# Nanobody designs against a Brevundimonas head-tail joining protein

The starting design was a 115-residue nanobody that lay across several strands and adjoining loops of its target, a head-tail joining protein from Brevundimonas. All structures and binding outcomes described here were computed, and none was measured.

Target sequence: MAGLSERRARILASVYRTFGEAATWTPIAGGSAVPATVRRVVGEAVLNWGESEAVVPTLTLRVRVSEVASPSEGDLVTFGADLIRLIAEPRLEPLGLEWLCEAKASAT

Starting nanobody: EVQLVESGGGLVQTGDSLRLSCAASGSDVILDVMAWFRQAPGKQRELVARVLSDGSTYYADFAKVRFTISRDTAKQTVYLQMSSLRPEDTAVYYCAVALYRRPYWGQGTQVTVSS

Computed backbone of the complex, before any changes:
């Protein structure tokens, strides 16, 4: 039977074919921008400030390690006209196949 | 790293107006919340007002009539217009912003209202 590593890679490739979006990844440190297929995952956060409660949308970018080897806080990810900035250091998911990147739309 | 610079505080007399400003720098992302808090001597820090990225506002009861919060998204700046100031408004006023659940706080600016 095929190894677990190969099977997981094939499943992940299928997920990216279905849900991935073409993007350009520009490192904050400089160097060439690279094309990547990136998944945008939307969530919500509840903010409690004194007597005020607010619900705001959140965004996590997922990208395969094979496409972007060393993403960093501050990297810019462009989806057509949408400019998205990484706002924290990326985390590896447990299998080491994808980066999880907290991100937010750029004001400019 | 978001950094906040407050300005506009000072010593004024009862009935005067003041405008506080707070500029956020260090990031080009849209901040979810921009807010003003205050802390009078011996009291807990309390929310004065906050404004969301969509422009919606919330005011504490004491602030609803006399204070107006606004933001300039292009300048990443939040303002607090304070009118008809009273001695009980004397406090250190703090700018605060949020990027998702991450709060950032200014160092505060003193407002002192003499009778």
């Amino acid at each position: 039977m095929a190894g677990l590593s190969e099977r997981r890679a094939r499943i992940l490739a299928s997920v990216y074919r279905t849900f991935g979006e073409a993007a350009t990844w520009t490192p904050i440190a400089g160097g060439s921008a690279v094309p990547a297929t990136v998944r945008r995952v939307v969530g919500e956060a509840v903010l409690n400030w004194g007597e005020s409660e607010a619900v705001v949308p959140t965004l996590t970018l997922r990208v395969r390690v094979s496409e972007v080897a060393s993403p960093s806080e501050g990297d810019l990810v462009t989806f057509g006209a949408d400019l998205i900035r990484l706002i924290a250091e990326p985390r590896l998911e447990p299998l080491g196949l994808e980066w999880l990147c907290e991100a937010k739309a750029s004001a400019t | 790293e978001v950094q906040l610079v407050e300005s506009g505080g000072g010593l004024v007399q009862t009935g005067d107006s003041l405008r506080l400003s707070c500029a956020a720098s260090g990031s080009d992302v849209i901040l979810d919340v921009m807010a003003w808090f205050r802390q009078a001597p011996g009291k807990q820090r309390e929310l004065v007002a906050r404004v969301l990225s969509d422009g919606s506002t919330y005011y504490a009861d004491f602030a609803k009539v006399r204070f107006t919060i606004s933001r300039d998204t292009a300048k990443q700046t939040v303002y607090l217009q304070m009118s008809s100031l009273r001695p009980e408004d004397t406090a250190v006023y703090y700018c605060a912003v949020a990027l998702y659940r991450r709060p950032y706080w200014g160092q505060g600016t003193q407002v002192t209202v003499s009778s």

Numbering runs sequentially along each chain and follows no antibody scheme. The binder's first binding loop, CDR1, made backbone hydrogen bonds with target Ala105 and Ala107, and salt bridges with target Arg85 and Lys104. CDR2 lay near target Ser52, while CDR3 covered target Ile87 and Lys104. Binder Val33, Ala35, Phe37, Ala96 and Ala98 gathered around target Trp49.

Each design below mutated the incumbent, meaning the best binder up to that point.

## Design 1: Gly28, Asp33 and Glu101

This design put glycine in place of Asp28, aspartate in place of Val33 and glutamate in place of Arg101. On the target, Asp28 had bonded with Arg85, Ser106 and Ala107, Val33 had touched Leu47 and Trp49, and Arg101 had met Ala45.

The predicted effect was strongly negative, and no reliable pose emerged. Losing a salt bridge and placing a charge against nonpolar residues could both have contributed.

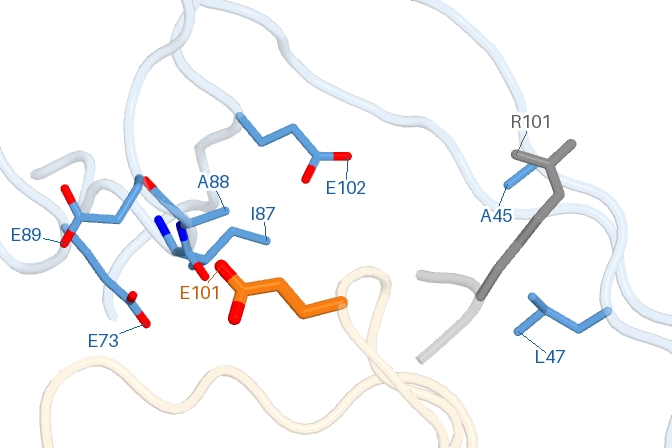
Glutamate in place of Arg101, overlaid on the earlier pose near target Ala45 and Glu102, with the old side chain gray, the new one orange and target residues blue. These views use one predicted model apiece and draw its polar contacts as dashes; the description keeps to bonds found in a majority of the models.

## Design 2: Thr28

Threonine went in place of Asp28, the salt-bridge partner of target Arg85. The predicted effect was negative.

Thr28 made backbone hydrogen bonds with target Ser106 and Ala107, but the salt bridge disappeared, as did the bond from binder Ile30 to target Lys104. In this setting, nothing apparently made up for those losses.

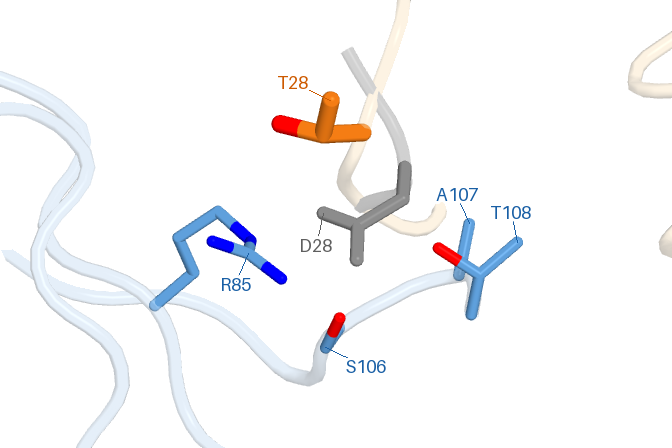
Threonine in place of Asp28, beside target Arg85, Ser106 and Ala107.

## Design 3: Leu100

Leucine was tried in place of Tyr100, which had rested on target Thr58, Ile87 and Lys104 and hydrogen-bonded to the target backbone at Leu59 and Ala103. With a positive predicted effect, this design became the incumbent.

Leu100 only grazed the target. Binder Arg101 gained a salt bridge to target Glu102, and binder Arg102 switched from that glutamate to target Glu73, although CDR1 lost two hydrogen bonds. Removing the ring may have let CDR3 settle more favorably, since leucine's own contacts did not explain the gain.

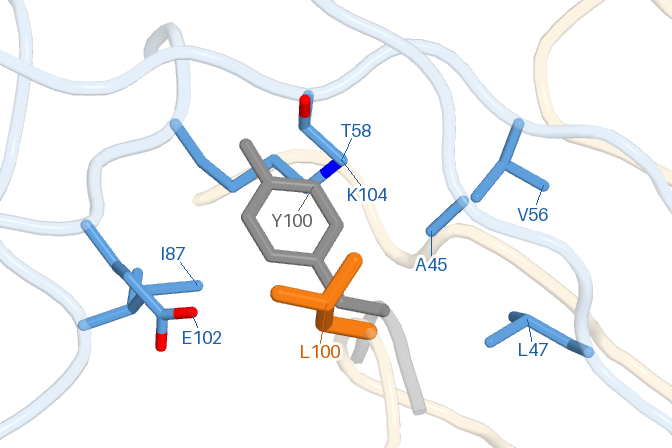
Leucine in place of Tyr100, near target Thr58, Ile87, Glu102 and Lys104.

## Design 4: Thr28, Gly58 and Tyr100

The mutations were threonine in place of Asp28, glycine in place of Tyr58 and tyrosine in place of Leu100. Asp28 had paired with target Arg85, Tyr58 had leaned on target Ser52, and Leu100 had made only light contact. Together they had a large negative predicted effect.

Tyr100 recovered its backbone bonds, but Gly58 made no lasting contact. The salt bridges from binder positions 28 and 101 vanished, along with binder Arg50's hydrogen bond to target Ser52. The cost was probably spread across the loops.

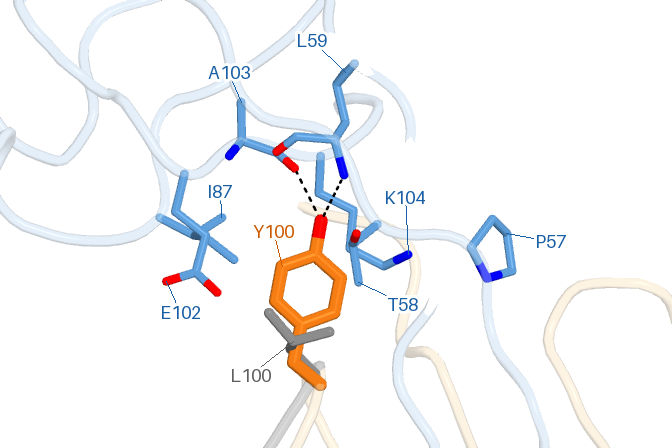
Tyrosine in place of Leu100, among target Thr58, Leu59, Ile87, Ala103 and Lys104.

## Design 5: Met32 and Tyr50

Methionine went in place of Asp32, which had touched target Val56 and paired with target Lys104. Tyrosine went in place of Arg50, a hydrogen-bond partner of target Ser52.

The predicted effect was sharply negative, and the binder could not be placed with confidence. Methionine cannot form a salt bridge, which offered one explanation, but either mutation could have been responsible.

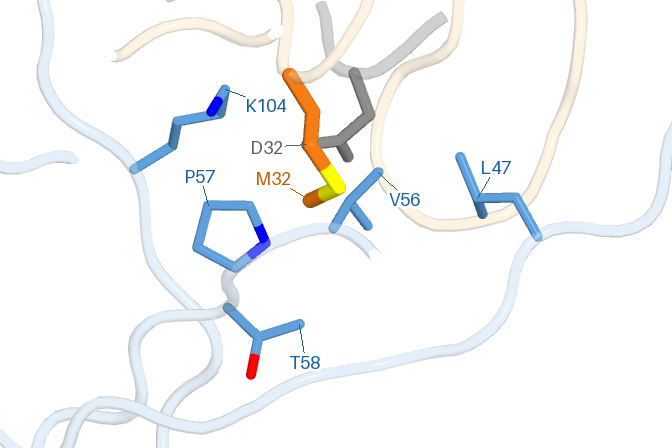
Methionine in place of Asp32, near target Val56 and Lys104.

## Design 6: Gln99

Glutamine in place of Leu99 altered a residue lying against target Ile87 and Lys104. Its predicted effect was negative.

Gln99 kept only the Ile87 contact. Binder Leu100 also reached that isoleucine, but binder Arg102 lost its hydrogen bond there. A polar amide probably suited the isoleucine and the lysine's hydrocarbon stem less well than leucine did.

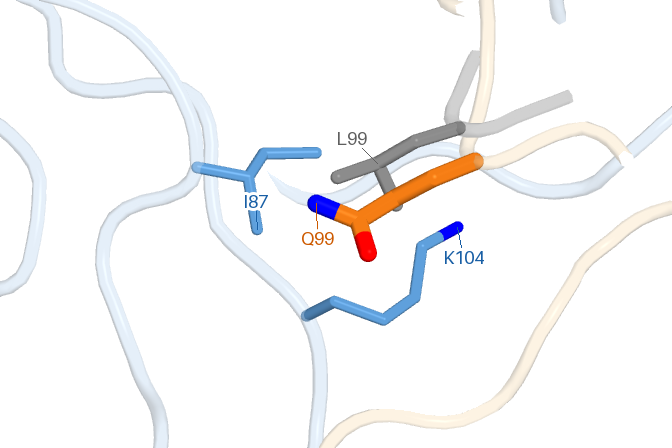
Glutamine in place of Leu99, beside target Ile87 and Lys104.

## Design 7: His50, Met96 and Trp99

This design carried histidine in place of Arg50, methionine in place of Ala96 and tryptophan in place of Leu99. Their respective target partners had been Ser52, Trp49, and Ile87 with Lys104. The combination was strongly negative in its predicted effect.

His50 and Met96 kept their partners, while Trp99 held only Ile87. Binder Ala35, Tyr58 and Gln76 lost their packing, suggesting that added bulk had shifted the interface.

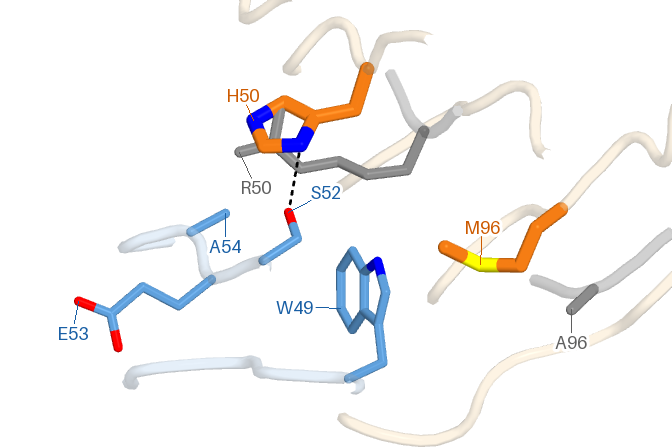
Histidine in place of Arg50 and methionine in place of Ala96, near target Trp49 and Ser52.

## Design 8: Thr28 and Lys103

Threonine in place of Asp28, the partner of target Arg85, came with lysine in place of Pro103, which had just brushed target Trp49. The predicted effect was positive, and both mutations joined Leu100 in the incumbent.

Thr28 lay against Arg85 and kept the backbone bonds, while Lys103 rested on Trp49. Binder Val29 gained contact with target Ala105, and binder Leu100 with target Lys104. A lysine can sit favorably along an aromatic ring, and threonine alone had been unfavorable earlier, but Lys103 was never tested separately, so the gain belonged to the pair.

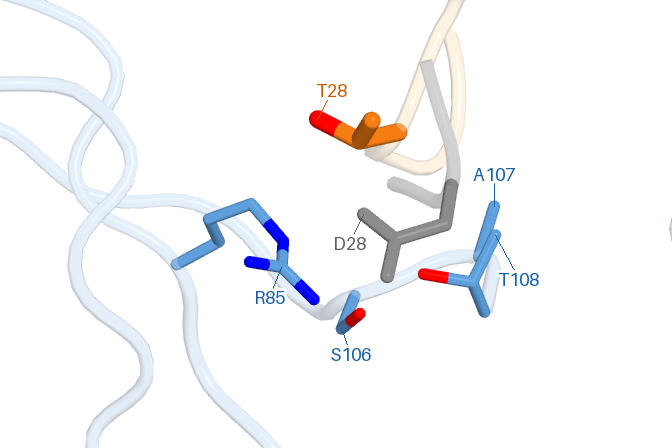
Threonine in place of Asp28, with target Arg85, Ser106 and Ala107.

## Design 9: Ser33, Pro96 and Gly101

Serine went in place of Val33, proline in place of Ala96 and glycine in place of Arg101. Val33 and Ala96 had contacted target Trp49, and Arg101 had skimmed target Val46 and Leu47.

A large negative effect was predicted, with no dependable pose. Serine may have weakened the nonpolar pocket, while proline and glycine may have changed the shape of CDR3.

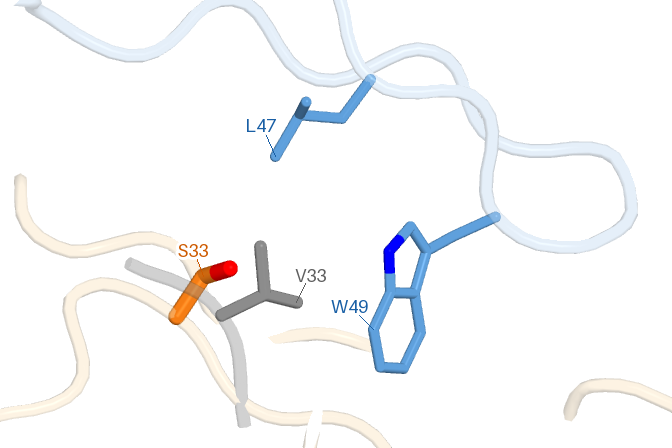
Serine in place of Val33, overlaid on the earlier pose beside target Leu47 and Trp49.

## Design 10: Tyr99

Tyrosine was tested in place of Leu99, against target Ile87 and Lys104. The predicted effect proved strongly negative.

Tyr99 retained both contacts, but binder Val29 lost target Ala105 and binder Leu100 lost target Lys104. The ring may have displaced its neighbors, though these small changes hardly explained so large a drop.

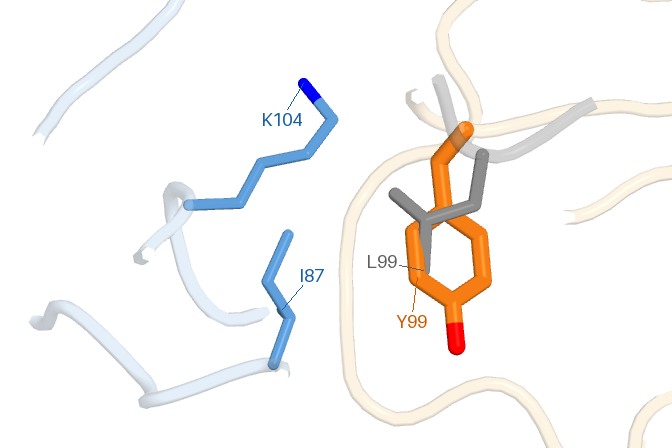
Tyrosine in place of Leu99, beside target Ile87 and Lys104.

## Design 11: Trp100 and Ile102

Tryptophan went in place of Leu100, which had touched target Ile87 and Lys104, and isoleucine in place of Arg102, which had bonded to target Ile87's backbone. The pair had a markedly negative predicted effect, falling far below the incumbent.

Trp100 met target Thr58 and Glu102 instead, and Ile102 found no stable partner. Both positions had let go of Ile87, a plausible source of the loss.

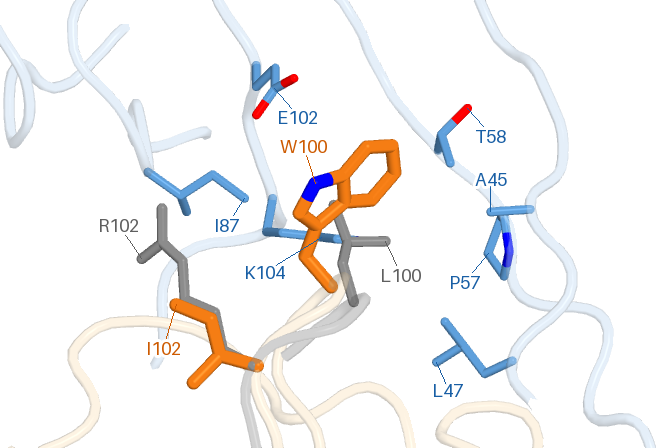
Tryptophan in place of Leu100 and isoleucine in place of Arg102, near target Thr58, Ile87 and Glu102.

## Design 12: Ile32 and Leu58

The design had isoleucine in place of Asp32 and leucine in place of Tyr58. Asp32 had engaged target Val56 and Lys104, and Tyr58 had touched target Ser52. The predicted effect was heavily negative.

Ile32 touched both partners without the salt bridge, and Leu58 made no persistent contact. Target Lys104 gained contacts with binder Ile30 and Ser53 but lost binder Leu99 and Leu100. Aspartate may have held that lysine in position, although the missing tyrosine could also have mattered.

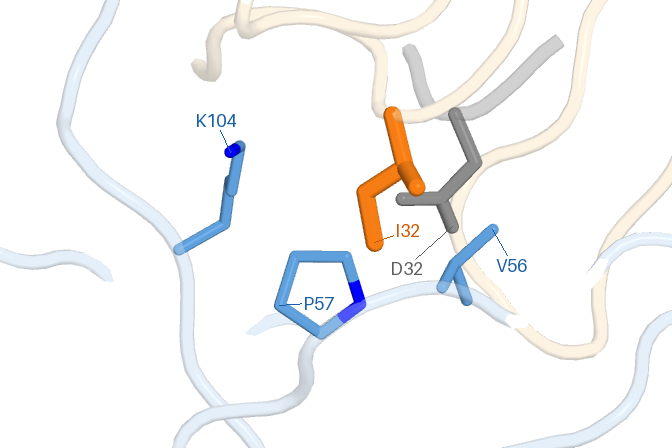
Isoleucine in place of Asp32, beside target Val56 and Lys104.

## Design 13: Asp55

Aspartate went in place of Gly55, which had no regular contact with the target. The predicted effect was about neutral, and the incumbent stayed. Asp55 also found no partner, which probably explained the indifference.

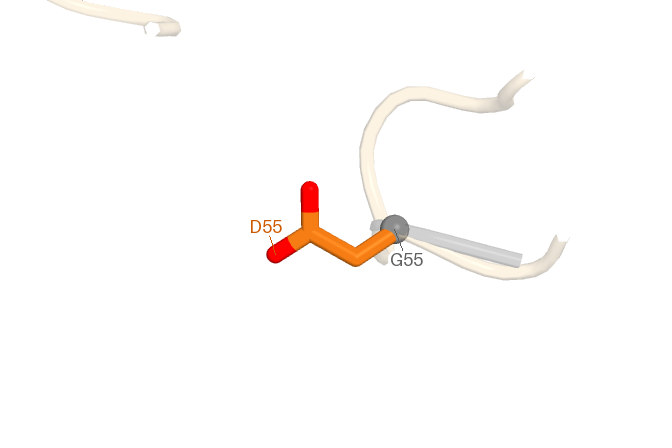
Aspartate in place of Gly55, with no target residue close enough to draw.

## Design 14: Ala28, Ile33 and Ile100

Alanine was put in place of Thr28, and isoleucine in place of both Val33 and Leu100. On the target, Thr28 had contacted Arg85, Ser106 and Ala107, Val33 had met Trp49, and Leu100 had met Ile87 and Lys104. The predicted effect came out negative.

Both isoleucines kept those contacts, and Ile33 added target Val56. Ala28 retained only the backbone bond to Ala107, and binder Val29 also left Arg85. A looser CDR1 may therefore have contributed.

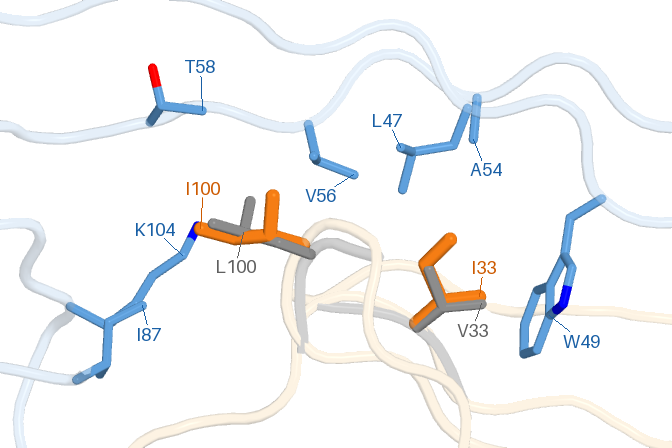
Isoleucine in place of both Leu100 and Val33, near target Trp49, Val56, Ile87 and Lys104.

## Design 15: Leu33, Gly96 and Trp101

Leucine went in place of Val33 and glycine in place of Ala96, both neighbors of target Trp49. Tryptophan went in place of Arg101, which had lightly touched target Val46 and Leu47. A positive effect was predicted, and all three entered the incumbent.

Trp101 lay on target Ala45 and Leu47. Leu33 held Trp49, which gained binder Trp105, lost binder Ala35 and scarcely met Gly96. The binder's own Leu47 reached target Ser52. Better cover of the nonpolar strand and a repacked pocket were both plausible reasons, with no mutation isolated.

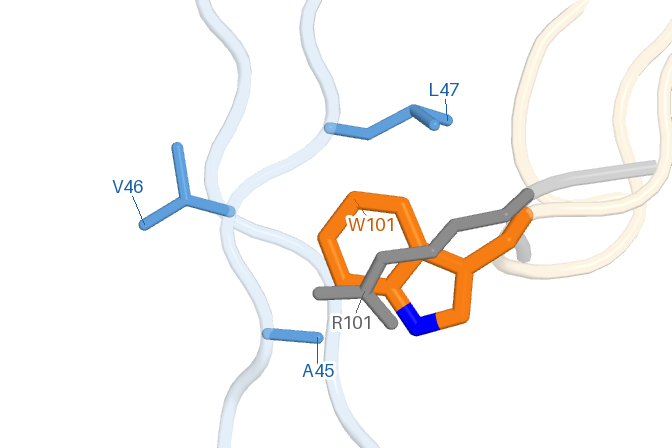
Tryptophan in place of Arg101, beside target Ala45, Val46 and Leu47.

## Design 16: Leu29, Ala32 and Arg104

This design combined leucine in place of Val29, alanine in place of Asp32 and arginine in place of Tyr104. Val29 had sat against target Arg85, Ile87 and Lys104, Asp32 had paired with that lysine, and Tyr104 had grazed target Trp49.

The predicted effect was severely negative, and the pose was uncertain. Removing the aspartate's charge was again a possible cause, as was crowding at position 29.

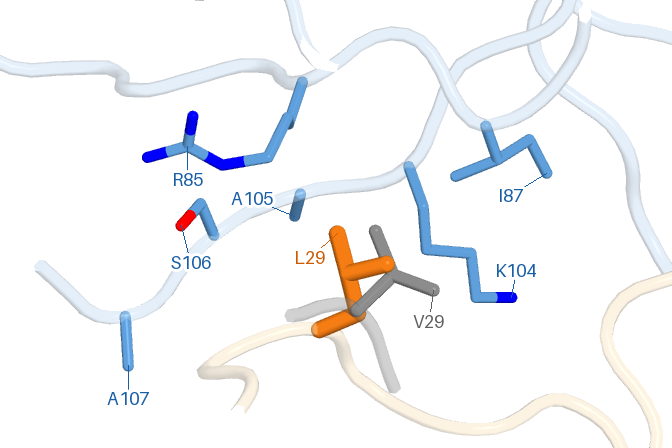
Leucine in place of Val29, near target Arg85, Ile87 and Lys104.

## Design 17: Val30

Valine was tried in place of Ile30, which had touched target Ala105 and Ala107 and shared a backbone bond with Ala105. The predicted effect was essentially neutral, so isoleucine stayed.

Val30 lost only the Ala107 contact, suggesting that the backbone pairing mattered more than one extra carbon.

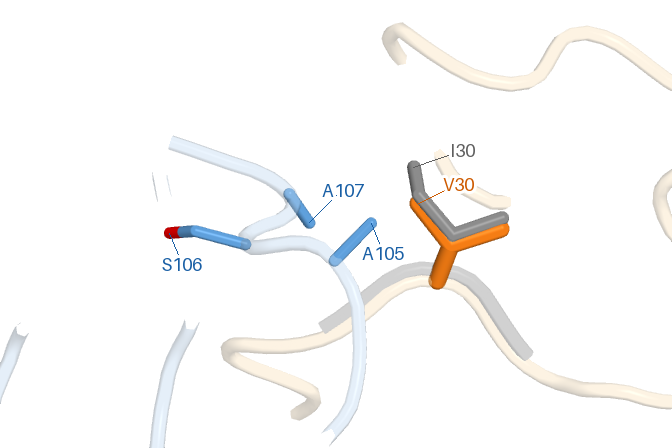
Valine in place of Ile30, beside target Ala105, Ser106 and Ala107.

## Design 18: Ala28, Ile52 and Tyr96

Alanine went in place of Thr28, isoleucine in place of Leu52 and tyrosine in place of Gly96. Thr28 had engaged target Arg85, Ser106 and Ala107, Leu52 had rested on target Ala54, and Gly96 had hardly reached target Trp49. Their joint predicted effect was strongly negative.

Tyr96 contacted Trp49, but Ala28 kept only its Ala107 bond and Ile52 made faint contact. Binder Leu47 and Arg50 lost target Ser52, and binder Tyr58 lost target Glu51. A large ring in the pocket may have pushed that target turn away, compounding the CDR1 losses.

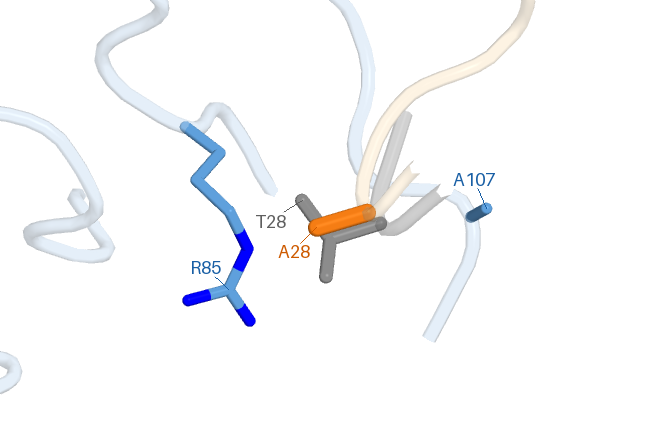
Alanine in place of Thr28, near target Arg85 and Ala107.

## The final design and what the target wants

Design 15 was the best overall, with a confidently modelled interface and a large positive predicted effect relative to the start. It carried the mutations to Thr28, Leu33, Gly96, Leu100, Trp101 and Lys103.

Final nanobody: EVQLVESGGGLVQTGDSLRLSCAASGSTVILDLMAWFRQAPGKQRELVARVLSDGSTYYADFAKVRFTISRDTAKQTVYLQMSSLRPEDTAVYYCGVALLWRKYWGQGTQVTVSS

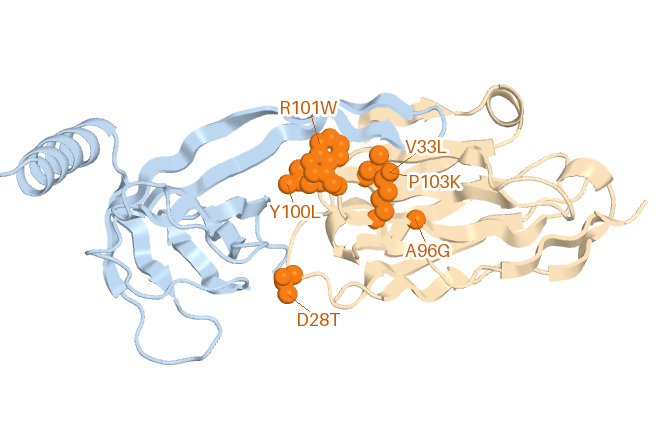
The whole final complex, with the target pale blue, the binder pale orange and side chains that differ from the start as orange spheres.

The predictions favored a largely nonpolar pocket around target Trp49, built from binder Leu33, Phe37, Ala98, Lys103 and Trp105, with a small residue at position 96. Beside it, binder Trp101 covered target Ala45 and Leu47. Around target Ile87 and Lys104, they favored medium-sized aliphatic side chains at binder positions 29, 99 and 100, with Asp32 supplying a salt bridge and Arg102 a hydrogen bond. The leucines at 99 and 100 had the clearest support, from single mutations.

The favored designs also kept backbone pairing between binder positions 28 and 30 and the target's tail. Isoleucine or valine served at 30, while threonine at 28 came out ahead only alongside Lys103. Binder Arg50, Leu52 and Tyr58 held the target turn from Glu51 to Ala54.

The predictions argued against glutamine or aromatic rings at binder position 99 and against rings at 100. They also disfavored designs that removed Asp32 or Tyr58, made position 33 polar or enlarged position 96, although those mutations were seen only in combination with others.